# A nanobody against a DUF2218 domain-containing protein

The target was a DUF2218 domain-containing protein from Alphaproteobacteria.

Target sequence: MISTARLETPNASKYLQQLCKHFAHKVEVRFDETEGHCALPPGPAVLRADADGLTVQVEAEDAKGLIQARFVIDSHLVTFAFREGFTGLDWSRP

Starting nanobody, numbered sequentially along its chain: QLQLVESGGGLVQPGGSLRLSCEASGFTVSEYFMGWYRQAPGKQRELVAFIFDDGETDYADSVKGRFTISRDNAKNTVYLQMNSLRPEDTAIYYCAKKNLSILPPSGGDYDYWGKGTPVTVSS

Predicted starting complex, target first:
Amino acid sequence: MISTARLETPNASKYLQQLCKHFAHKVEVRFDETEGHCALPPGPAVLRADADGLTVQVEAEDAKGLIQARFVIDSHLVTFAFREGFTGLDWSRP
Amino acid sequence: QLQLVESGGGLVQPGGSLRLSCEASGFTVSEYFMGWYRQAPGKQRELVAFIFDDGETDYADSVKGRFTISRDNAKNTVYLQMNSLRPEDTAIYYCAKKNLSILPPSGGDYDYWGKGTPVTVSS
Repeated sequence: MISTARLETPNASKYLQQLCKHFAHKVEVRFDETEGHCALPPGPAVLRADADGLTVQVEAEDAKGLIQARFVIDSHLVTFAFREGFTGLDWSRP
Repeated sequence: QLQLVESGGGLVQPGGSLRLSCEASGFTVSEYFMGWYRQAPGKQRELVAFIFDDGETDYADSVKGRFTISRDNAKNTVYLQMNSLRPEDTAIYYCAKKNLSILPPSGGDYDYWGKGTPVTVSS
């Protein structure tokens, strides 16, 4: 099951790198300035940054895992991207 | 038992400086996302500055260039150096431990807040 969301921001690469550095303390992560791959416990997360925004894709085996993966991303971005003034991403339906 | 104890607040004239301290016990500050928040009368609590577990820092635009967050790992303490203070900086300042876990929560994995230290900037 896959879900995708996007945050419109000129700071996408900054947030991608902040997220990946933080996740790397707990799970296997590979990242650069524009792409990140995080082995989150519910399943893999893929982050992509361009000049206009940050795109996040999460994957899980079931709906419960997908909800957990979305929450992990939302809770971190709400905190790290406090300047953007949002309360959660608009995730696609799987 | 987790504790965060803020100190260093008080009354100061515009243009003055204060250094807030947040001494932590029950956990190690360098393992968590630590932040200073403030709440002025009649307003919502807002993030002022934070320091990541890897030592990177960030600031609200209203305080950037005037405030500096830092930590002393040997003393398990987080600081907020506030320079060029303005009347609009008047608030209760709170130290916070933010637990941004990617694993199921366990004991000590929740956010924790200090009781706050009041800062008044007035002539």

Every structure, and every gain, loss or tie described here, was computed rather than measured.

## L100 and the CDR2 surface

The first variant carried D53S/L100D. In the binder's CDR2, D53 grazed target H22 and H25. In CDR3, L100 lay against target H76, T79 and F80 and made backbone hydrogen bonds to H22 and H76. The variant ranked about level with the starting nanobody, which remained the working design. S53 hydrogen-bonded to target H25, while D100 rested against target H22 and formed a salt bridge with K26. These polar contacts may have offset the loss of leucine's packing.

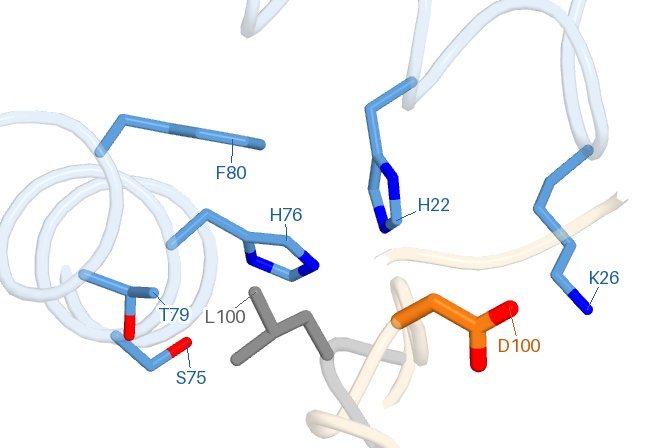
L100D beside target H22, K26, H76, T79 and F80, with the old side chain gray, the new one orange and target residues blue. The close-ups each come from a single predicted structure, whose polar contacts are dashed; the text follows the consensus of the predictions, so the two can differ.

D58W/L100Y put aromatic rings in place of the same leucine and of D58, which formed salt bridges with target K14 and R83. It ranked worse. No reliable pose emerged, but removing a carboxylate from between two basic side chains was a plausible cost, as was the added bulk.

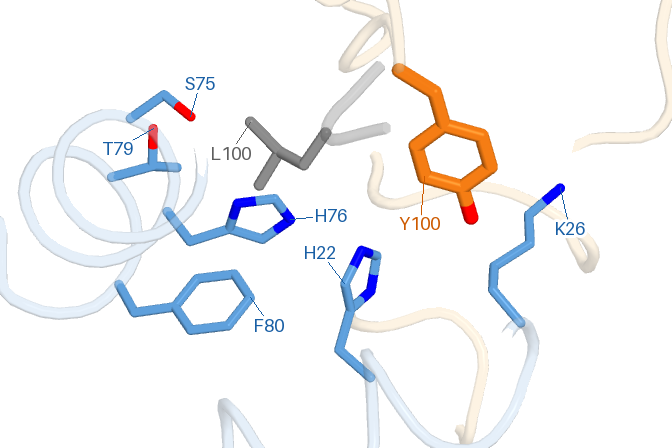
L100Y, with the variant laid onto the earlier design's pose, near target H22, H76, T79 and F80.

E56Q/L100R made the leucine basic and neutralized E56, the salt-bridge partner of target K21. The modelled interaction weakened, and the binder's placement became uncertain. Both substitutions made the binder more positive, which probably suited it poorly to a surface bearing target K21 and K26.

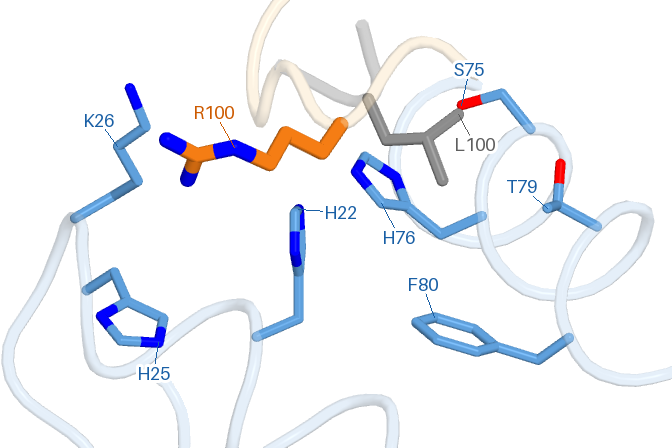
L100R with target H22, H25, K26, H76 and F80.

In F50Q/S101Q, glutamines replaced a CDR2 ring that leaned on target F82 and a CDR3 serine that brushed target V72 and H76. The ranking was essentially unchanged, and neither was kept. Q50 hydrogen-bonded to the backbone of target T79, perhaps compensating for the missing ring, while Q101 stayed peripheral. Elsewhere, binder D53 gained a hydrogen bond to target H22, binder D58 lost its bridge to target K14, and binder L100 lost its backbone hydrogen bonds.

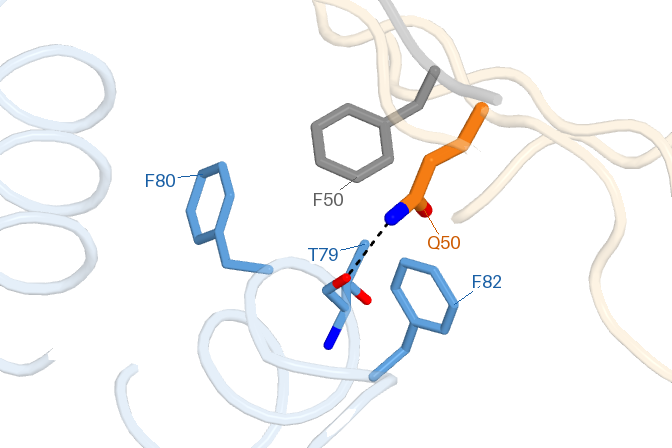
F50Q with target T79, F80 and F82.

D58G/Y59R altered neighboring partners of target R83: D58, which also paired with target K14, and Y59, which made a backbone hydrogen bond. This variant ranked below the working design and could not be placed with confidence. Deleting an acid and adding an arginine near the target's own arginine may have turned attraction into repulsion.

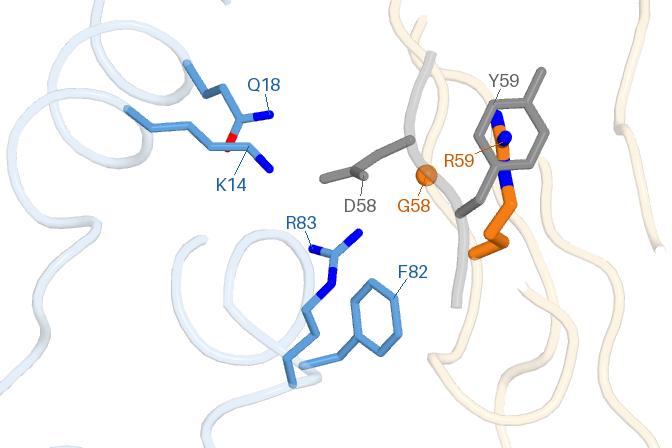
D58G/Y59R with target K14, Q18, F82 and R83.

F50D/D54N exchanged the ring on target F82 for an acid and neutralized D54, which only skimmed target K21 and H25. The result was a weaker modelled interaction, with no dependable pose. A charge beside the target's phenylalanines would be costly to strip of water, which could explain why this pair fared worse than the one containing neutral Q50.

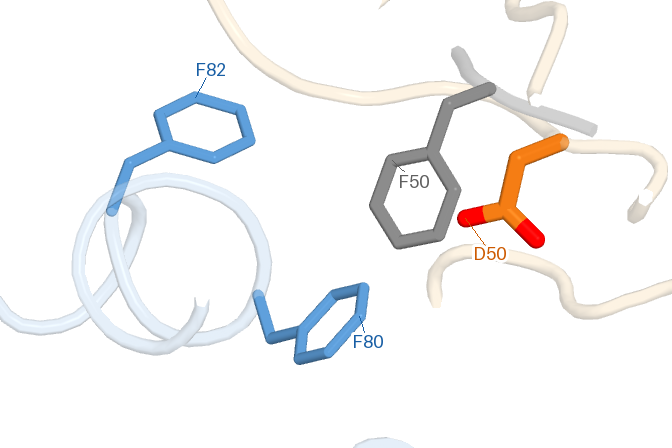
F50D with target F80 and F82.

## Around target F80 and along CDR3

F33L/P104G changed a CDR1 ring that sat against target T79 and F80, together with a CDR3 proline that had no lasting target contact. It ranked better and became the working design. L33 kept the contact with target F80, and G104 lightly touched target Q68, F71 and V72. Binder F50 now reached target T79 and binder P105 met target F71, although binder F52 left target Q18. A smaller side chain or a more flexible loop may have let the neighbors settle, but the two effects could not be separated.

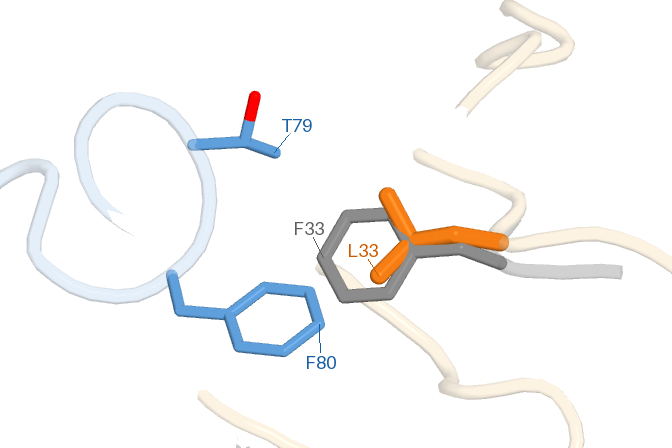
F33L with target T79 and F80.

D53S/I102V combined serine at position 53, on the fringe of target H22, H25 and K26, with a shortening of I102, which nestled against target F23, K26 and P41. The modelled interaction held steady, and the working design stayed as it was. S53 again hydrogen-bonded to target H25, and V102 kept isoleucine's partners, suggesting that either branched hydrophobic residue could serve there.

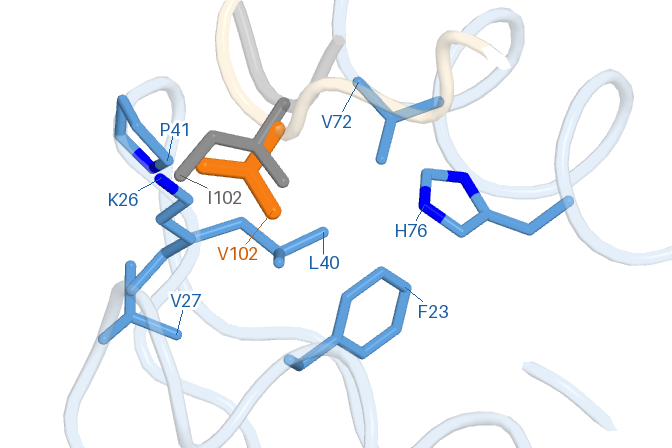
I102V with target F23, K26, P41 and V72.

I102V/S106P paired the same shortening with proline at a CDR3 position that made no consistent contact. This too ranked about the same and was not carried forward. V102 again lay against target F23, K26 and P41, while P106 found no stable partner, so the interface apparently changed little.

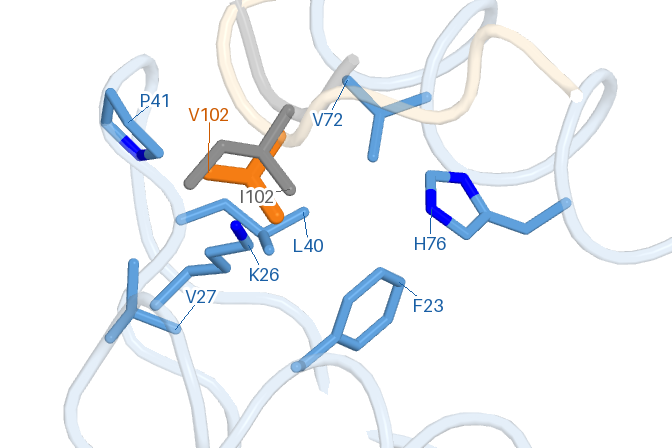
I102V among target F23, K26, V27, L40 and P41.

D58Q/S101A removed the charge from D58, which bridged target K14 and R83 and now also touched F82, and trimmed the serine at the edge of target V72 and H76. The variant ranked worse, and its pose was unresolved. Glutamine can form hydrogen bonds but not salt bridges, so the lost charge seemed the likelier cause, though alanine could have contributed.

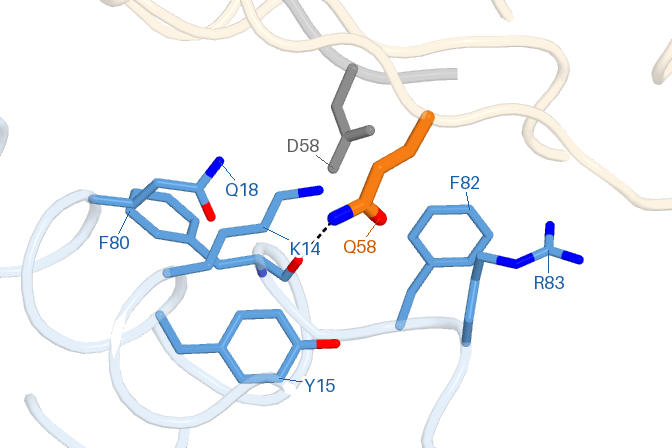
D58Q with target K14, Q18, F82 and R83.

## Between target H22 and F80

F52M, made alone, replaced a CDR2 ring in contact with target F80. The modelled interaction grew stronger, and M52 entered the working design. Methionine touched both target H22 and F80, while binder L100 gained contact with that histidine and gave up the phenylalanine. The flexible thioether side chain probably fitted between the two target rings better than a rigid phenyl group had.

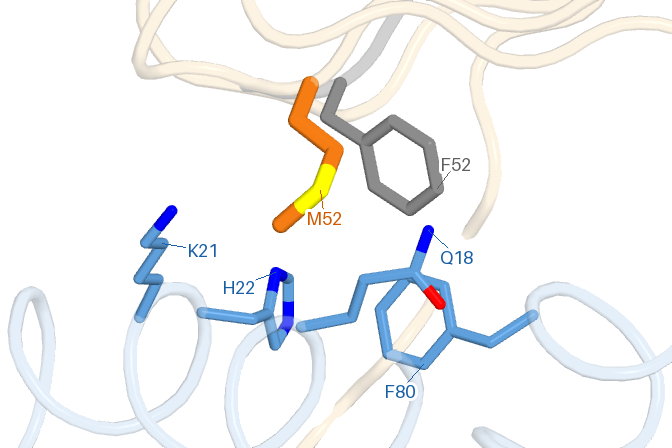
F52M with target Q18, K21, H22 and F80.

L33E/D54G introduced an acid where leucine now met target T79 and F80, and removed a side chain lying loosely by target K21 and H25. It ranked worse. E33 touched target H22 instead of leucine's partners, and G54 only grazed target H25. The salt bridge from binder E56 to target K21 disappeared, as did the contact between binder L100 and target H22. Loss of nonpolar cover on target F80 and of the ion pair could each have mattered.

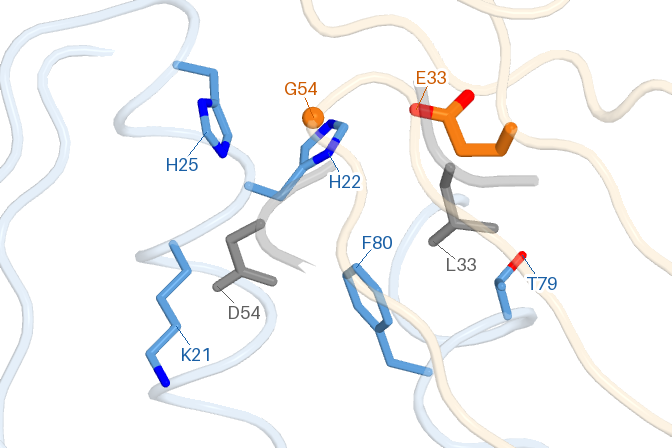
L33E/D54G with target K21, H22, H25, T79 and F80.

L33I/L103Y swapped that same leucine for its isomer and enlarged a CDR3 residue resting on target P41. The pair ranked better, and both were adopted. I33 contacted target H22 and F80, and Y103 remained on target P41. Binder D53 gained a hydrogen bond to target H22, while binder L100 left that histidine and framework D61 lost its salt bridge to target R83. Isoleucine's branching may have improved the fit, and aromatic rings often stack well on proline, but neither substitution was tested alone.

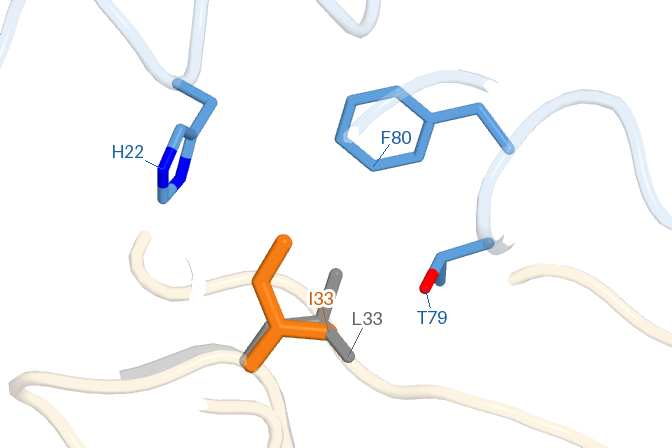
L33I with target H22, T79 and F80.

I33L/F50N restored leucine in place of the isoleucine on target H22 and F80, and replaced F50, which by then spanned target T79, F80 and F82. The modelled interaction became much weaker. L33 returned to target T79 and F80, but N50 scarcely reached T79 and F82. Binder D53 lost its hydrogen bond, and new packing by binder D58 and L100 did not make up the deficit. Since leucine had served earlier, suspicion fell mainly on asparagine, which may have been too short to reproduce either the ring's packing or glutamine's hydrogen bond.

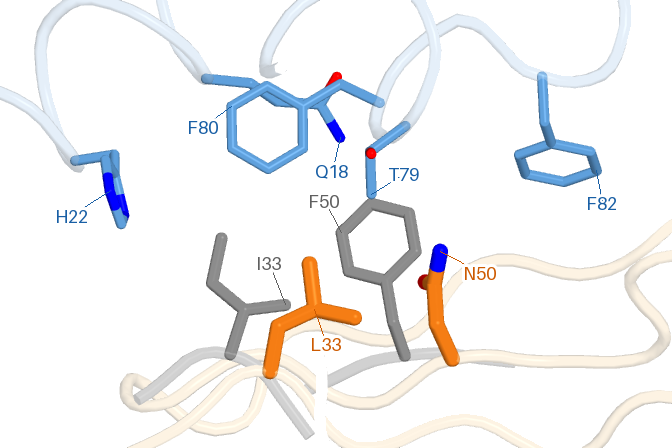
I33L/F50N with target H22, T79, F80 and F82.

## The CDR3 contacts and the flanks of CDR2

I102K/P105L placed a charge at the position touching target F23, K26 and P41, and replaced the proline on target F71. It ranked far worse. K102 made no persistent contact, and L105 lay against target Q68. Elsewhere, binder E56 took over from D58 in hydrogen-bonding to target Q18, framework L47 reached target T79, and framework D61 regained its salt bridge. Lysine was probably a poor match for a largely nonpolar site bordered by target K26, though the loss of proline may also have reshaped the loop.

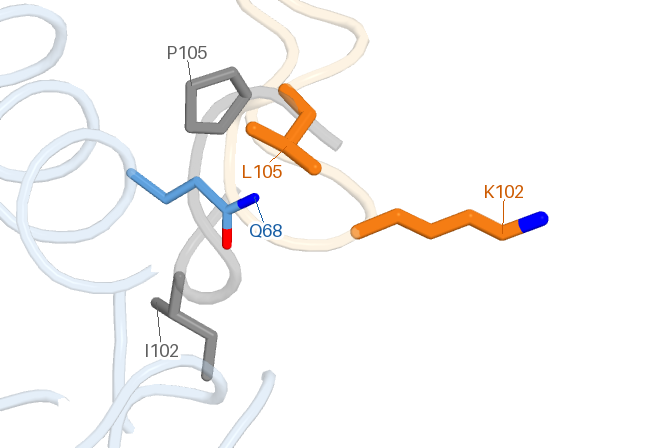
I102K/P105L, with the old binder laid onto the new pose and target Q68 drawn.

P105N changed only the proline on target F71. The ranking hardly moved, and proline was retained. N105 made just glancing contact with that ring, suggesting that this packing was dispensable and that lysine had been the larger problem in the preceding variant.

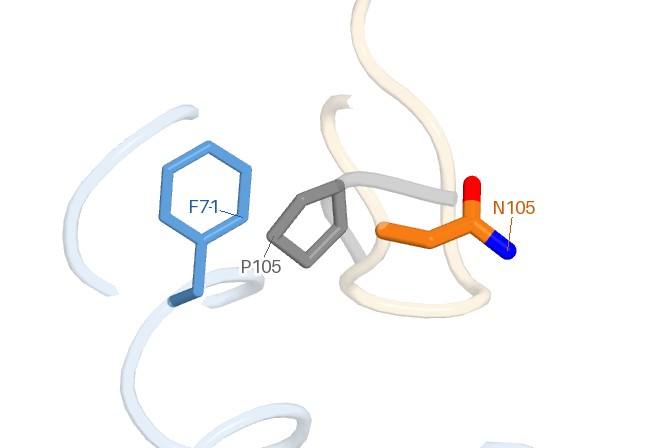
P105N with target F71.

D53I/Y110K replaced an aspartate that hydrogen-bonded to target H22 and lay against H25, along with a CDR3 tyrosine lacking any regular target contact. The modelled interaction strengthened, and both substitutions joined the working design. I53 kept the contact with target H25 without the hydrogen bond, and K110 found no steady partner. A nonpolar side chain may have been easier to bury against the histidine, but the contacts did not establish the source of the gain.

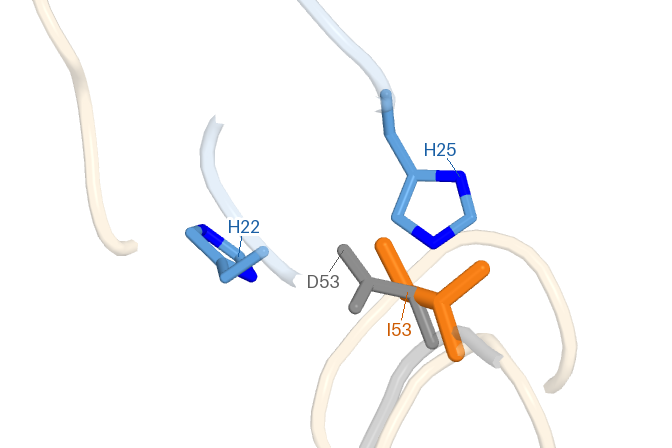
D53I with target H22 and H25.

D58V/L100H removed the acid that bridged target K14 and R83 and hydrogen-bonded to Q18, as well as the leucine on target H76. The variant ranked far below the working design and had no trustworthy pose. Lost salt bridges were again a likely cause, with histidine's share unknown.

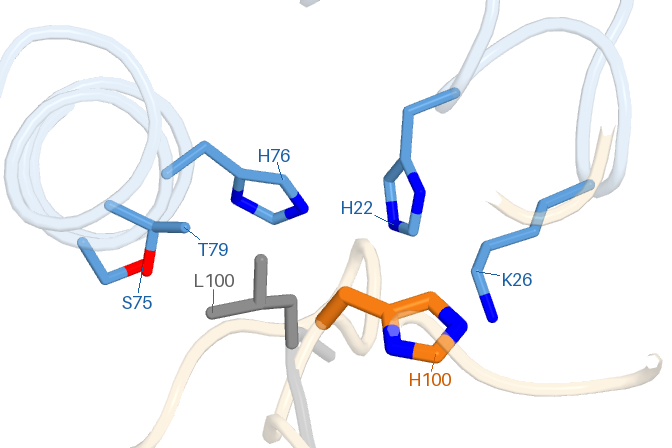
L100H, with the variant laid onto the earlier design's pose, near target H22, K26, H76 and T79.

## The interface as a whole

The best design carried F33I/F52M/D53I/L103Y/P104G/Y110K. It ranked far better than the starting nanobody, and its interface was predicted with confidence.

Final sequence: QLQLVESGGGLVQPGGSLRLSCEASGFTVSEYIMGWYRQAPGKQRELVAFIMIDGETDYADSVKGRFTISRDNAKNTVYLQMNSLRPEDTAIYYCAKKNLSIYGPSGGDKDYWGKGTPVTVSS

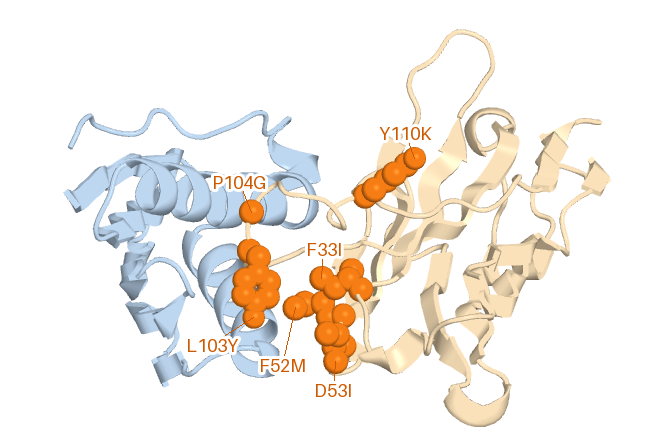
The whole final complex, with the target pale blue, the binder pale orange and side chains that differ from the start as orange spheres.

The predictions favored a nonpolar center over target H22, T79, F80 and F82. The binder supplied it with a branched aliphatic residue at 33, phenylalanine at 50, framework L47 and flexible methionine at 52, the only gain traced to a single substitution. In CDR3, they favored leucine at 100 against target H76, and isoleucine or valine at 102 against target F23, K26 and P41. Binder I53 on target H25, binder Y103 on target P41, and the binder's G104 and K110 each belonged to a favorable pair.

Around that center, the predictions favored keeping acids opposite the target's bases: binder D58 for target K14 and R83 and, on thinner evidence, binder E56 for target K21. Every variant lacking D58 ranked worse, although each also had a second substitution. With the same caution, the predictions argued against an acid at binder position 33, short polar or acidic residues at 50, arginine at 59, aromatic or basic residues at 100, and lysine at 102.